# Designing a minibinder against KdsC

How can a small protein grip a surface where helices and a strand edge mix oily side chains with charges of both signs? Burying hydrophobic surface helps, but any polar group pulled out of water needs a new partner. This site belongs to 3-deoxy-D-manno-octulosonate 8-phosphate phosphatase KdsC, from Succinivibrionaceae. Every structure and outcome here is computed, and none is measured.

Target sequence: MMEKIDTCYGPIDAAIFEKLKNIELIIFDVDGTLTDAGVYLDAKDGEYKKFNTKDGLGIMNLLKSGLKAAVITGRTSPLTVRRMKEVHIDYILQGQLDKGPALDKLCNDFNLTPDKIAVIGDDLNDLPLFQRVGFSACPKDAHSYIQKIASIVLHRDGGHGAGRELCDLLMMAHGLLNTDGGPK

Starting binder, 65 residues: MVRVEFDYGDKSLTAENREKLKEKAKKVARKQGYDTDNMAAVFVPDLKTKKISVALYDDDDDDDN

This is the structural model for those sequences.
């Protein structure tokens, strides 16, 4: 039976919601997930990243509720550390060319098994996570192969609310947010 | 922002161990002249070197989303 639950993001299969009830931590990729994957440089060695305040509020609400979040990202940037401090994510694994060992460390540090973990990511470098975690999500504009294998393809693009959407859905699955998006 | 680096080896970064590292980092920062009373920490482990960077921030400036 294909039962669906109506949410402010549209109808979602009840089976997906049951998987989300088991999730205790979200791993965020950064570029292409919390950003639009743009590389913003200037002629004077300036580097910029564009984060989204909707994602920030989603992450902060998730963390206040007692659910957990962390970052695993391939790039190394002080901008990422600065932004994650602003939204209260305090565990960041940067420079991860192979995200498999990073997942092992995170599981050990948080005393979690991969089935308790969700990932949101947008491209093939997230495959080592996608293949092992209990729930995988990708932005609407993610790489086509990632869309094919993800547990859910989100309605929002990277850097345009995709992170917020997963935070909201996880909170709804835990009964911490109404499915219309309103507070309990 | 103040960064303090530690050799962490194979120790698990449990919540308890992160809190201990935060306090050690604050002690180092205070010796350097920083007021750490309201600082929060971000933990940035490095899997290759088995070092951890503890970045200390003034928490009351960063409650915005």

Each round mutates the current lead, initially this starting binder. Mutations are always in the binder, and target residues are marked as such.

## Round 1: S12->D, D62->N

Both sit in loops. S12 hydrogen-bonds to target N108, while D62 rests against target K85 and E86, forming a salt bridge with the lysine. How would these mutations change engagement?

Prediction: They leave it about the same, so the lead stays.

D12 touches target N108 but brings like charge near target D109, and N62 has no lasting contact. Neither original polar interaction seems essential.

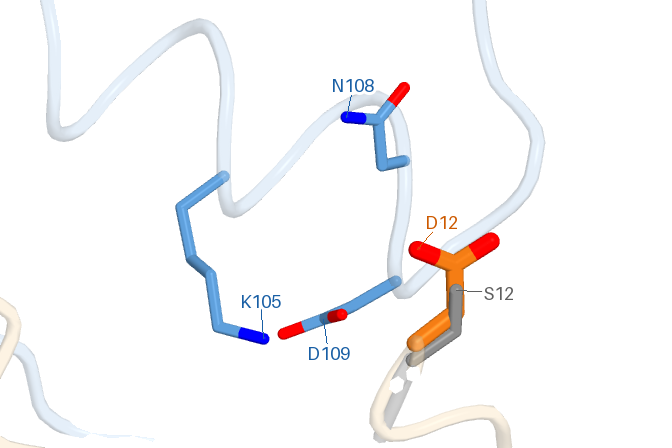
S12->D near target K105, N108 and D109, with the old side chain gray, the new one orange and target residues blue. Throughout, dashed lines are the polar contacts of just the one model drawn; the text goes by what most predictions agree on, which may be fewer bonds.

## Round 2: L47->F, D58->K

Loop residue L47 nestles against target L93, P101, A102 and K105. D58, on strand 3, grazes target K85. Is this variant a stronger or weaker binder?

Prediction: Much weaker, and it is dropped.

No reliable bound arrangement emerges. The ring may be too bulky, or the new lysine may repel target K85.

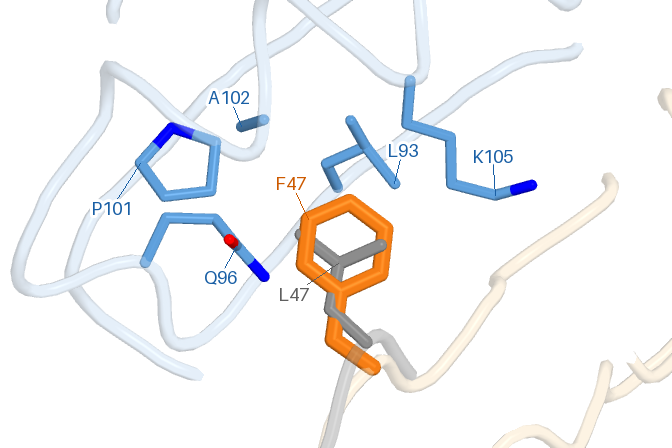
L47->F beside target L93, Q96, P101, A102 and K105.

## Round 3: L47->F, I52->L, N65->Q

L47 occupies that same patch, I52 on strand 3 makes no lasting contact, and terminal N65 brushes target T53, M60, R83 and V87. How does binding shift, if at all?

Prediction: Sharply downward, so the lead stays.

F47 trades target L93 for Q96, L52 stays clear, and Q65 grazes only target T53 and R83. Both variants carrying F47 fare badly, suggesting that the patch suits leucine better than a rigid ring, though neither isolates it.

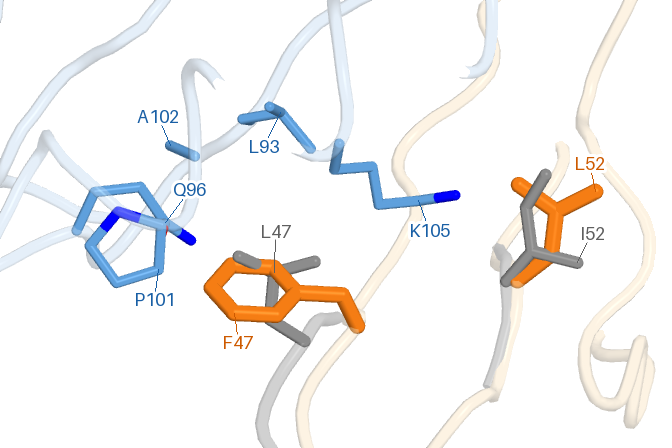
L47->F and I52->L, with target L93, Q96, P101, A102 and K105.

## Round 4: D62->R, D63->W, D64->F

In the acidic tail, D62 pairs with target K85, while D63 and D64 skim target M60. Is affinity left intact?

Prediction: Yes, roughly, and the lead is unchanged.

R62 and W63 find no stable partner, F64 grazes target T53, and binder L47 slips off target L93. Large hydrophobic side chains probably offer little unless something buries them.

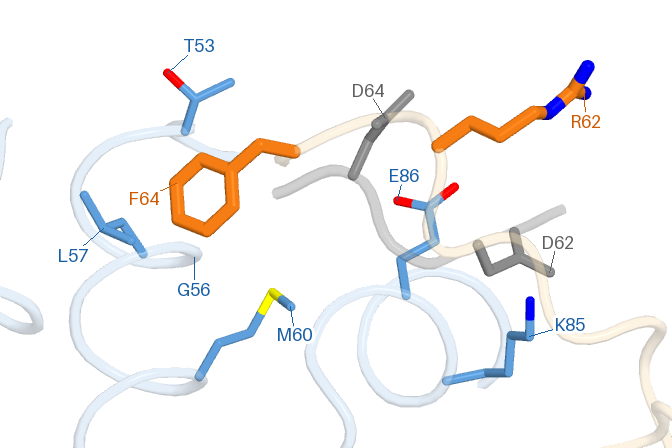
D64->F and D62->R, with target T53, M60, K85 and E86.

## Round 5: S12->A, F43->Y

S12 hydrogen-bonds to target N108. F43, on strand 2, lies against target D90 and pairs its backbone with target D90 and I92. What is the verdict?

Prediction: Beneficial. This becomes the current lead.

A12 only brushes target N108 and D109, and Y43 preserves the backbone pairing. Binder R18 gains target Y91, while binder Y57 loses target V81 and R82. Tyrosine's hydroxyl may suit a partly exposed position, but the contacts neither explain the gain nor single out a mutation.

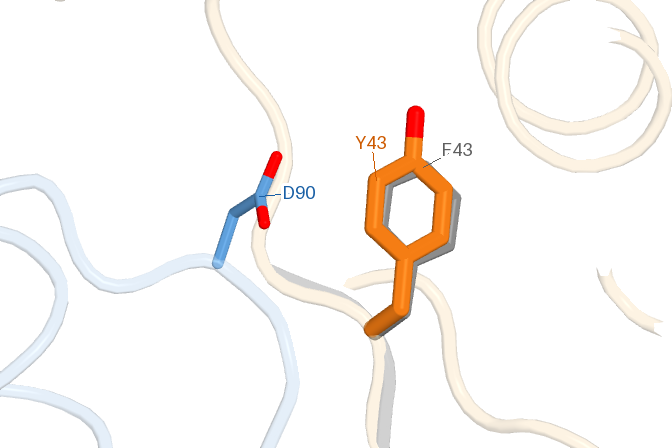
F43->Y beside target D90.

## Round 6: R18->A, N65->G

R18, on helix 1, leans on target Y91. N65 now lies against target G56 and L57, with a backbone hydrogen bond to target R83. What happens to engagement?

Prediction: It barely changes, so the lead stays.

A18 loses its contact, but binder L13 picks up target Y91, perhaps compensating. G65 keeps the backbone bond, which needs no side chain.

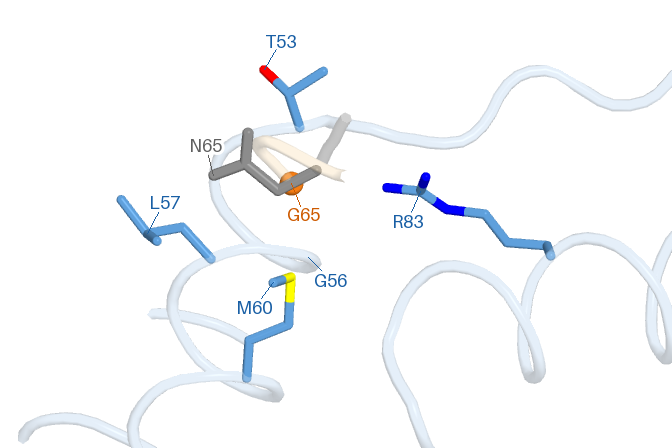
N65->G near target G56, L57, M60 and R83.

## Round 7: R18->F, A41->Y, D64->H

R18 rests on target Y91, A41 on strand 2 grazes target D90, and D64 skims target R83 and E86. Stronger binder or weaker?

Prediction: Far weaker, and it is set aside.

The variant has no convincing docked position. Positions 18 and 64 have tolerated other changes, so one suspicion is that tyrosine at 41 crowds the paired strand.

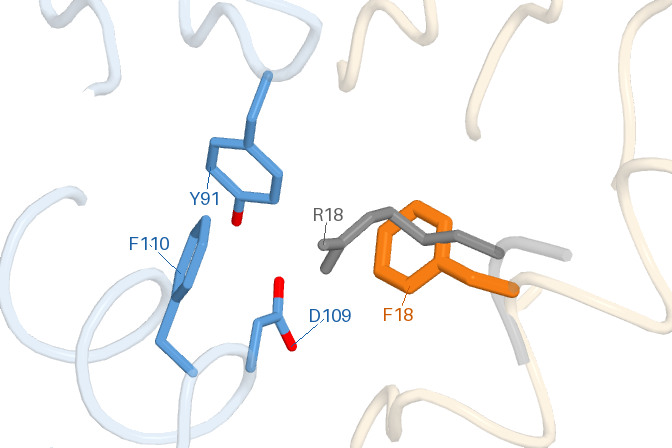
R18->F overlaid on the lead's pose, near target Y91, D109 and F110.

## Round 8: M1->I, D62->Q

M1 has no lasting target contact, and D62 now sits against target E86. Which way, if any, does binding move?

Prediction: It hardly moves, and the lead stays.

I1 remains unengaged and Q62 only brushes target E86. Removing a charge beside another acid might seem helpful, but water probably screens this spot.

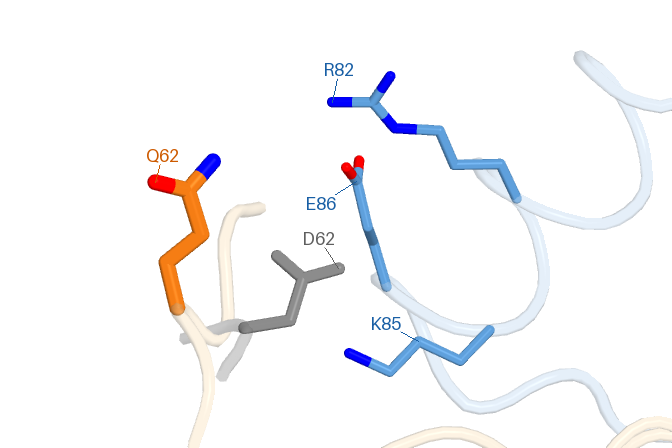
D62->Q near target R82, K85 and E86.

## Round 9: A12->E, V42->M, D62->N

A12 grazes target N108 and D109, and D62 touches target E86. V42, on strand 2, fits against target K85, D90 and I92. Does affinity survive intact?

Prediction: No, it drops, and the variant is discarded.

E12 contacts target N108, and N62 skims target E86. M42 reaches target V81 and M84 but loses D90. Since round 1 tolerated an acid at 12 and asparagine at 62, methionine is the likelier cause: it lacks valine's compact, strand-favoring shape.

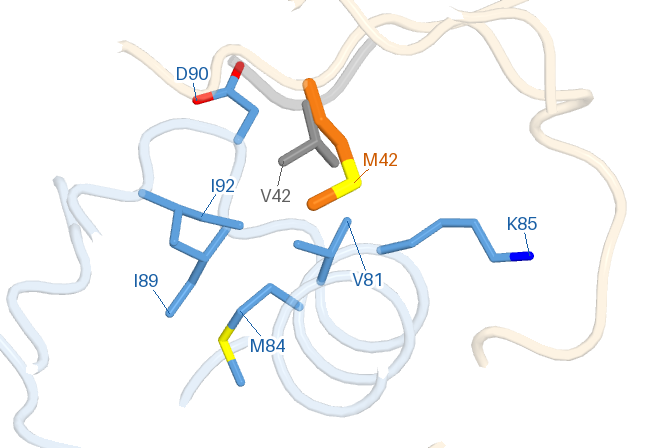
V42->M among target V81, M84, K85, D90 and I92.

## Round 10: D37->S, I52->V

Neither loop residue D37 nor strand residue I52 holds on to the target. How should we judge this pair?

Prediction: Neutral, so the lead stays.

Both replacements remain off the interface, which probably explains the tolerance. Binder R18 leaves target Y91 without evident cost.

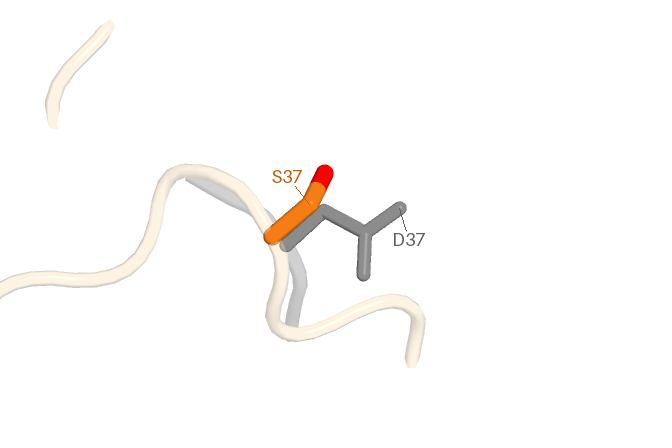
D37->S, with no target residue close enough to draw.

## Round 11: L13->D, A15->K

Loop residue L13 rests on target D109 and hydrogen-bonds to it through the backbone. A15, on helix 1, grazes the same residue. How does engagement respond?

Prediction: It weakens greatly, and neither mutation is kept.

No dependable complex emerges. Aspartate at 13 plausibly repels target D109 and removes hydrophobic packing, although K15 may contribute.

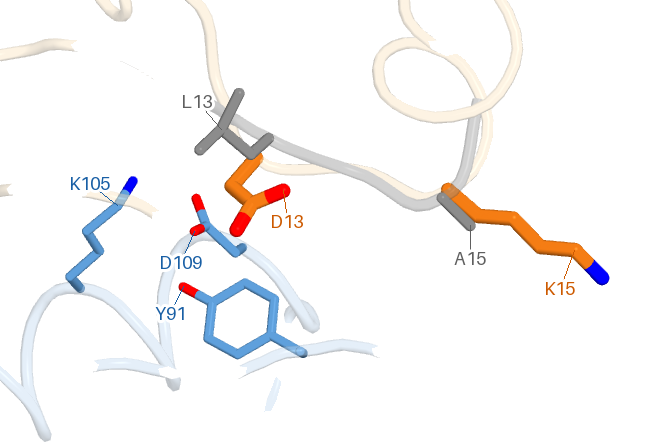
L13->D and A15->K overlaid on the lead's pose, near target Y91, K105 and D109.

## Round 12: A12->V, D35->K, D64->N

Among these loop residues, A12 brushes target N108 and D109, D35 has no stable contact, and D64 skims target R83 and E86. Does this variant bind more strongly or more weakly?

Prediction: More strongly. It becomes the current lead.

V12 touches as lightly as alanine, K35 stays unengaged, and N64 additionally grazes target M60 and V87. Binder Y57 regains target V81, and the backbone of binder D58 bonds to target K85. Reduced negative charge may help, but no mutation can be credited alone.

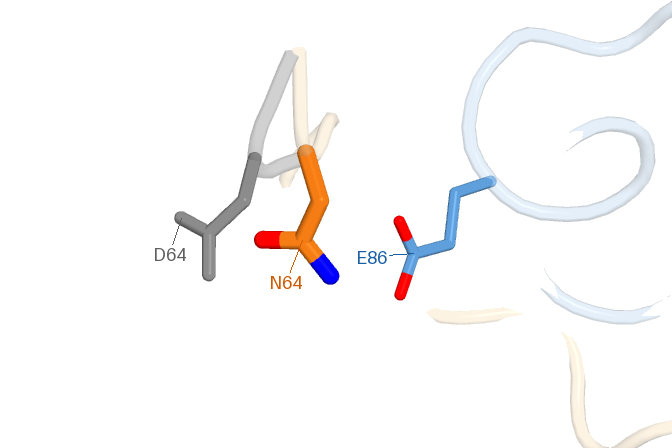
D64->N near target E86.

## Round 13: T14->S, K31->E

Loop residue T14 grazes target D109, while K31 on helix 1 has no lasting contact. Is there a shift in binding?

Prediction: None to speak of, so the lead stays.

The replacements behave like the originals. Binder M1 gains target K85, while binder V42 and Y57 leave target V81 and the D58 backbone bond disappears. Those lost contacts therefore seem insufficient to explain the previous gain.

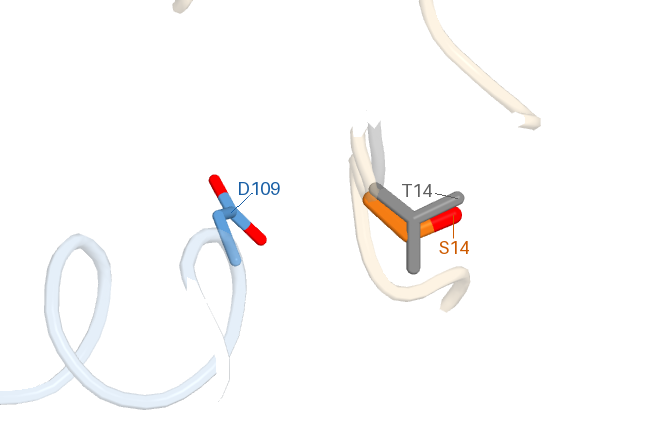
T14->S beside target D109.

## Round 14: L13->F, Y57->L

L13 holds target D109, and binder Y57, on strand 3, covers target V81 and K85. Is affinity preserved?

Prediction: No, it falls, and the lead stays.

F13 retains leucine's contacts. Binder L57 keeps target K85 but swaps V81 for R82, and binder P45 loses target K105 amid other rearrangements. Leucine may cover the helix less well than tyrosine, or F13 may nudge the binder aside.

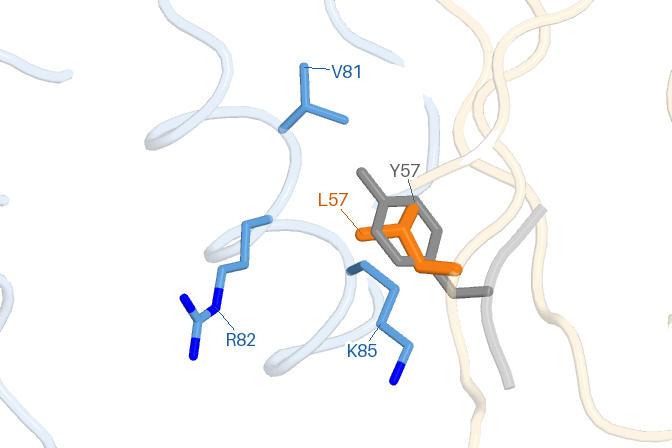
Y57->L against target V81, R82 and K85.

## Round 15: L13->I, Y43->G, D58->L

L13, Y43 and D58 all make backbone hydrogen bonds: L13 to target D109, Y43 to target D90 and I92, and D58 to target K85. Where does the verdict fall?

Prediction: Strongly detrimental, and the variant is dropped.

No credible binding mode appears. Glycine can make the same backbone bonds, but its flexibility may destabilize the strand presenting them. The other mutations may share responsibility.

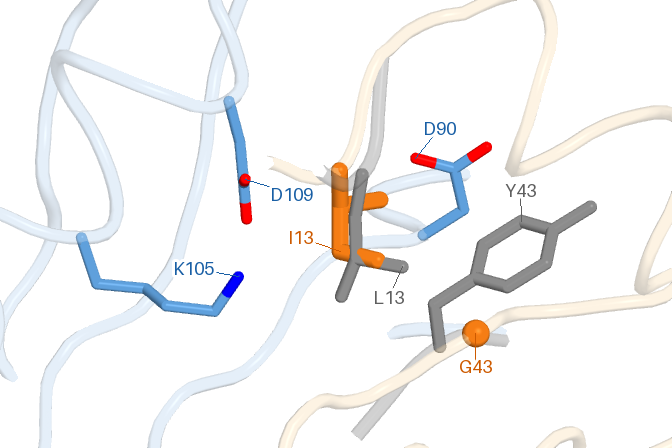
Y43->G and L13->I overlaid on the lead's pose, near target D90, K105 and D109.

## What this target wants

The best design comes from round 12. It carries S12->V, D35->K, F43->Y and D64->N, and is predicted to bind better than the start, with a confidently modelled interface.

Final sequence: MVRVEFDYGDKVLTAENREKLKEKAKKVARKQGYKTDNMAAVYVPDLKTKKISVALYDDDDDDNN

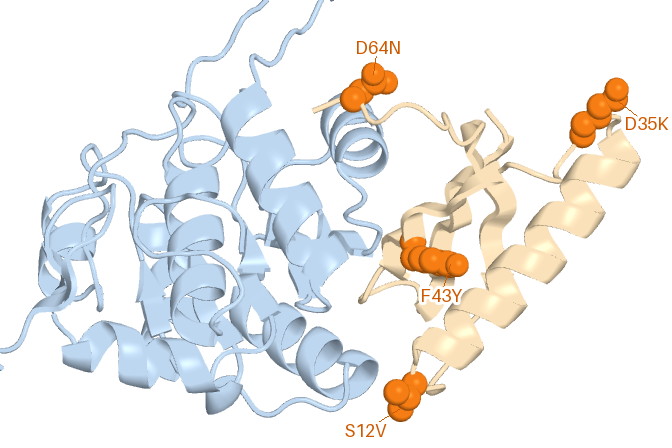
The final complex, with the target pale blue, the binder pale orange and side chains that differ from the start as orange spheres.

The predictions favor a binder whose strand 2 pairs with the backbone of target D90 and I92, with compact valine at 42, an aromatic at 43, and P45 against target Y91, L93 and K105. Around that strand, they favor leucine at 13 against target D109, leucine at 47 against target P101 and K105, and tyrosine at 57 over target V81 and K85. The tail touches the target but tolerates varied side chains.

They argue against an acid at 13, bulk at 41, 42 or 47, and glycine at 43. Each warning is an inference, because these mutations always arrive with others.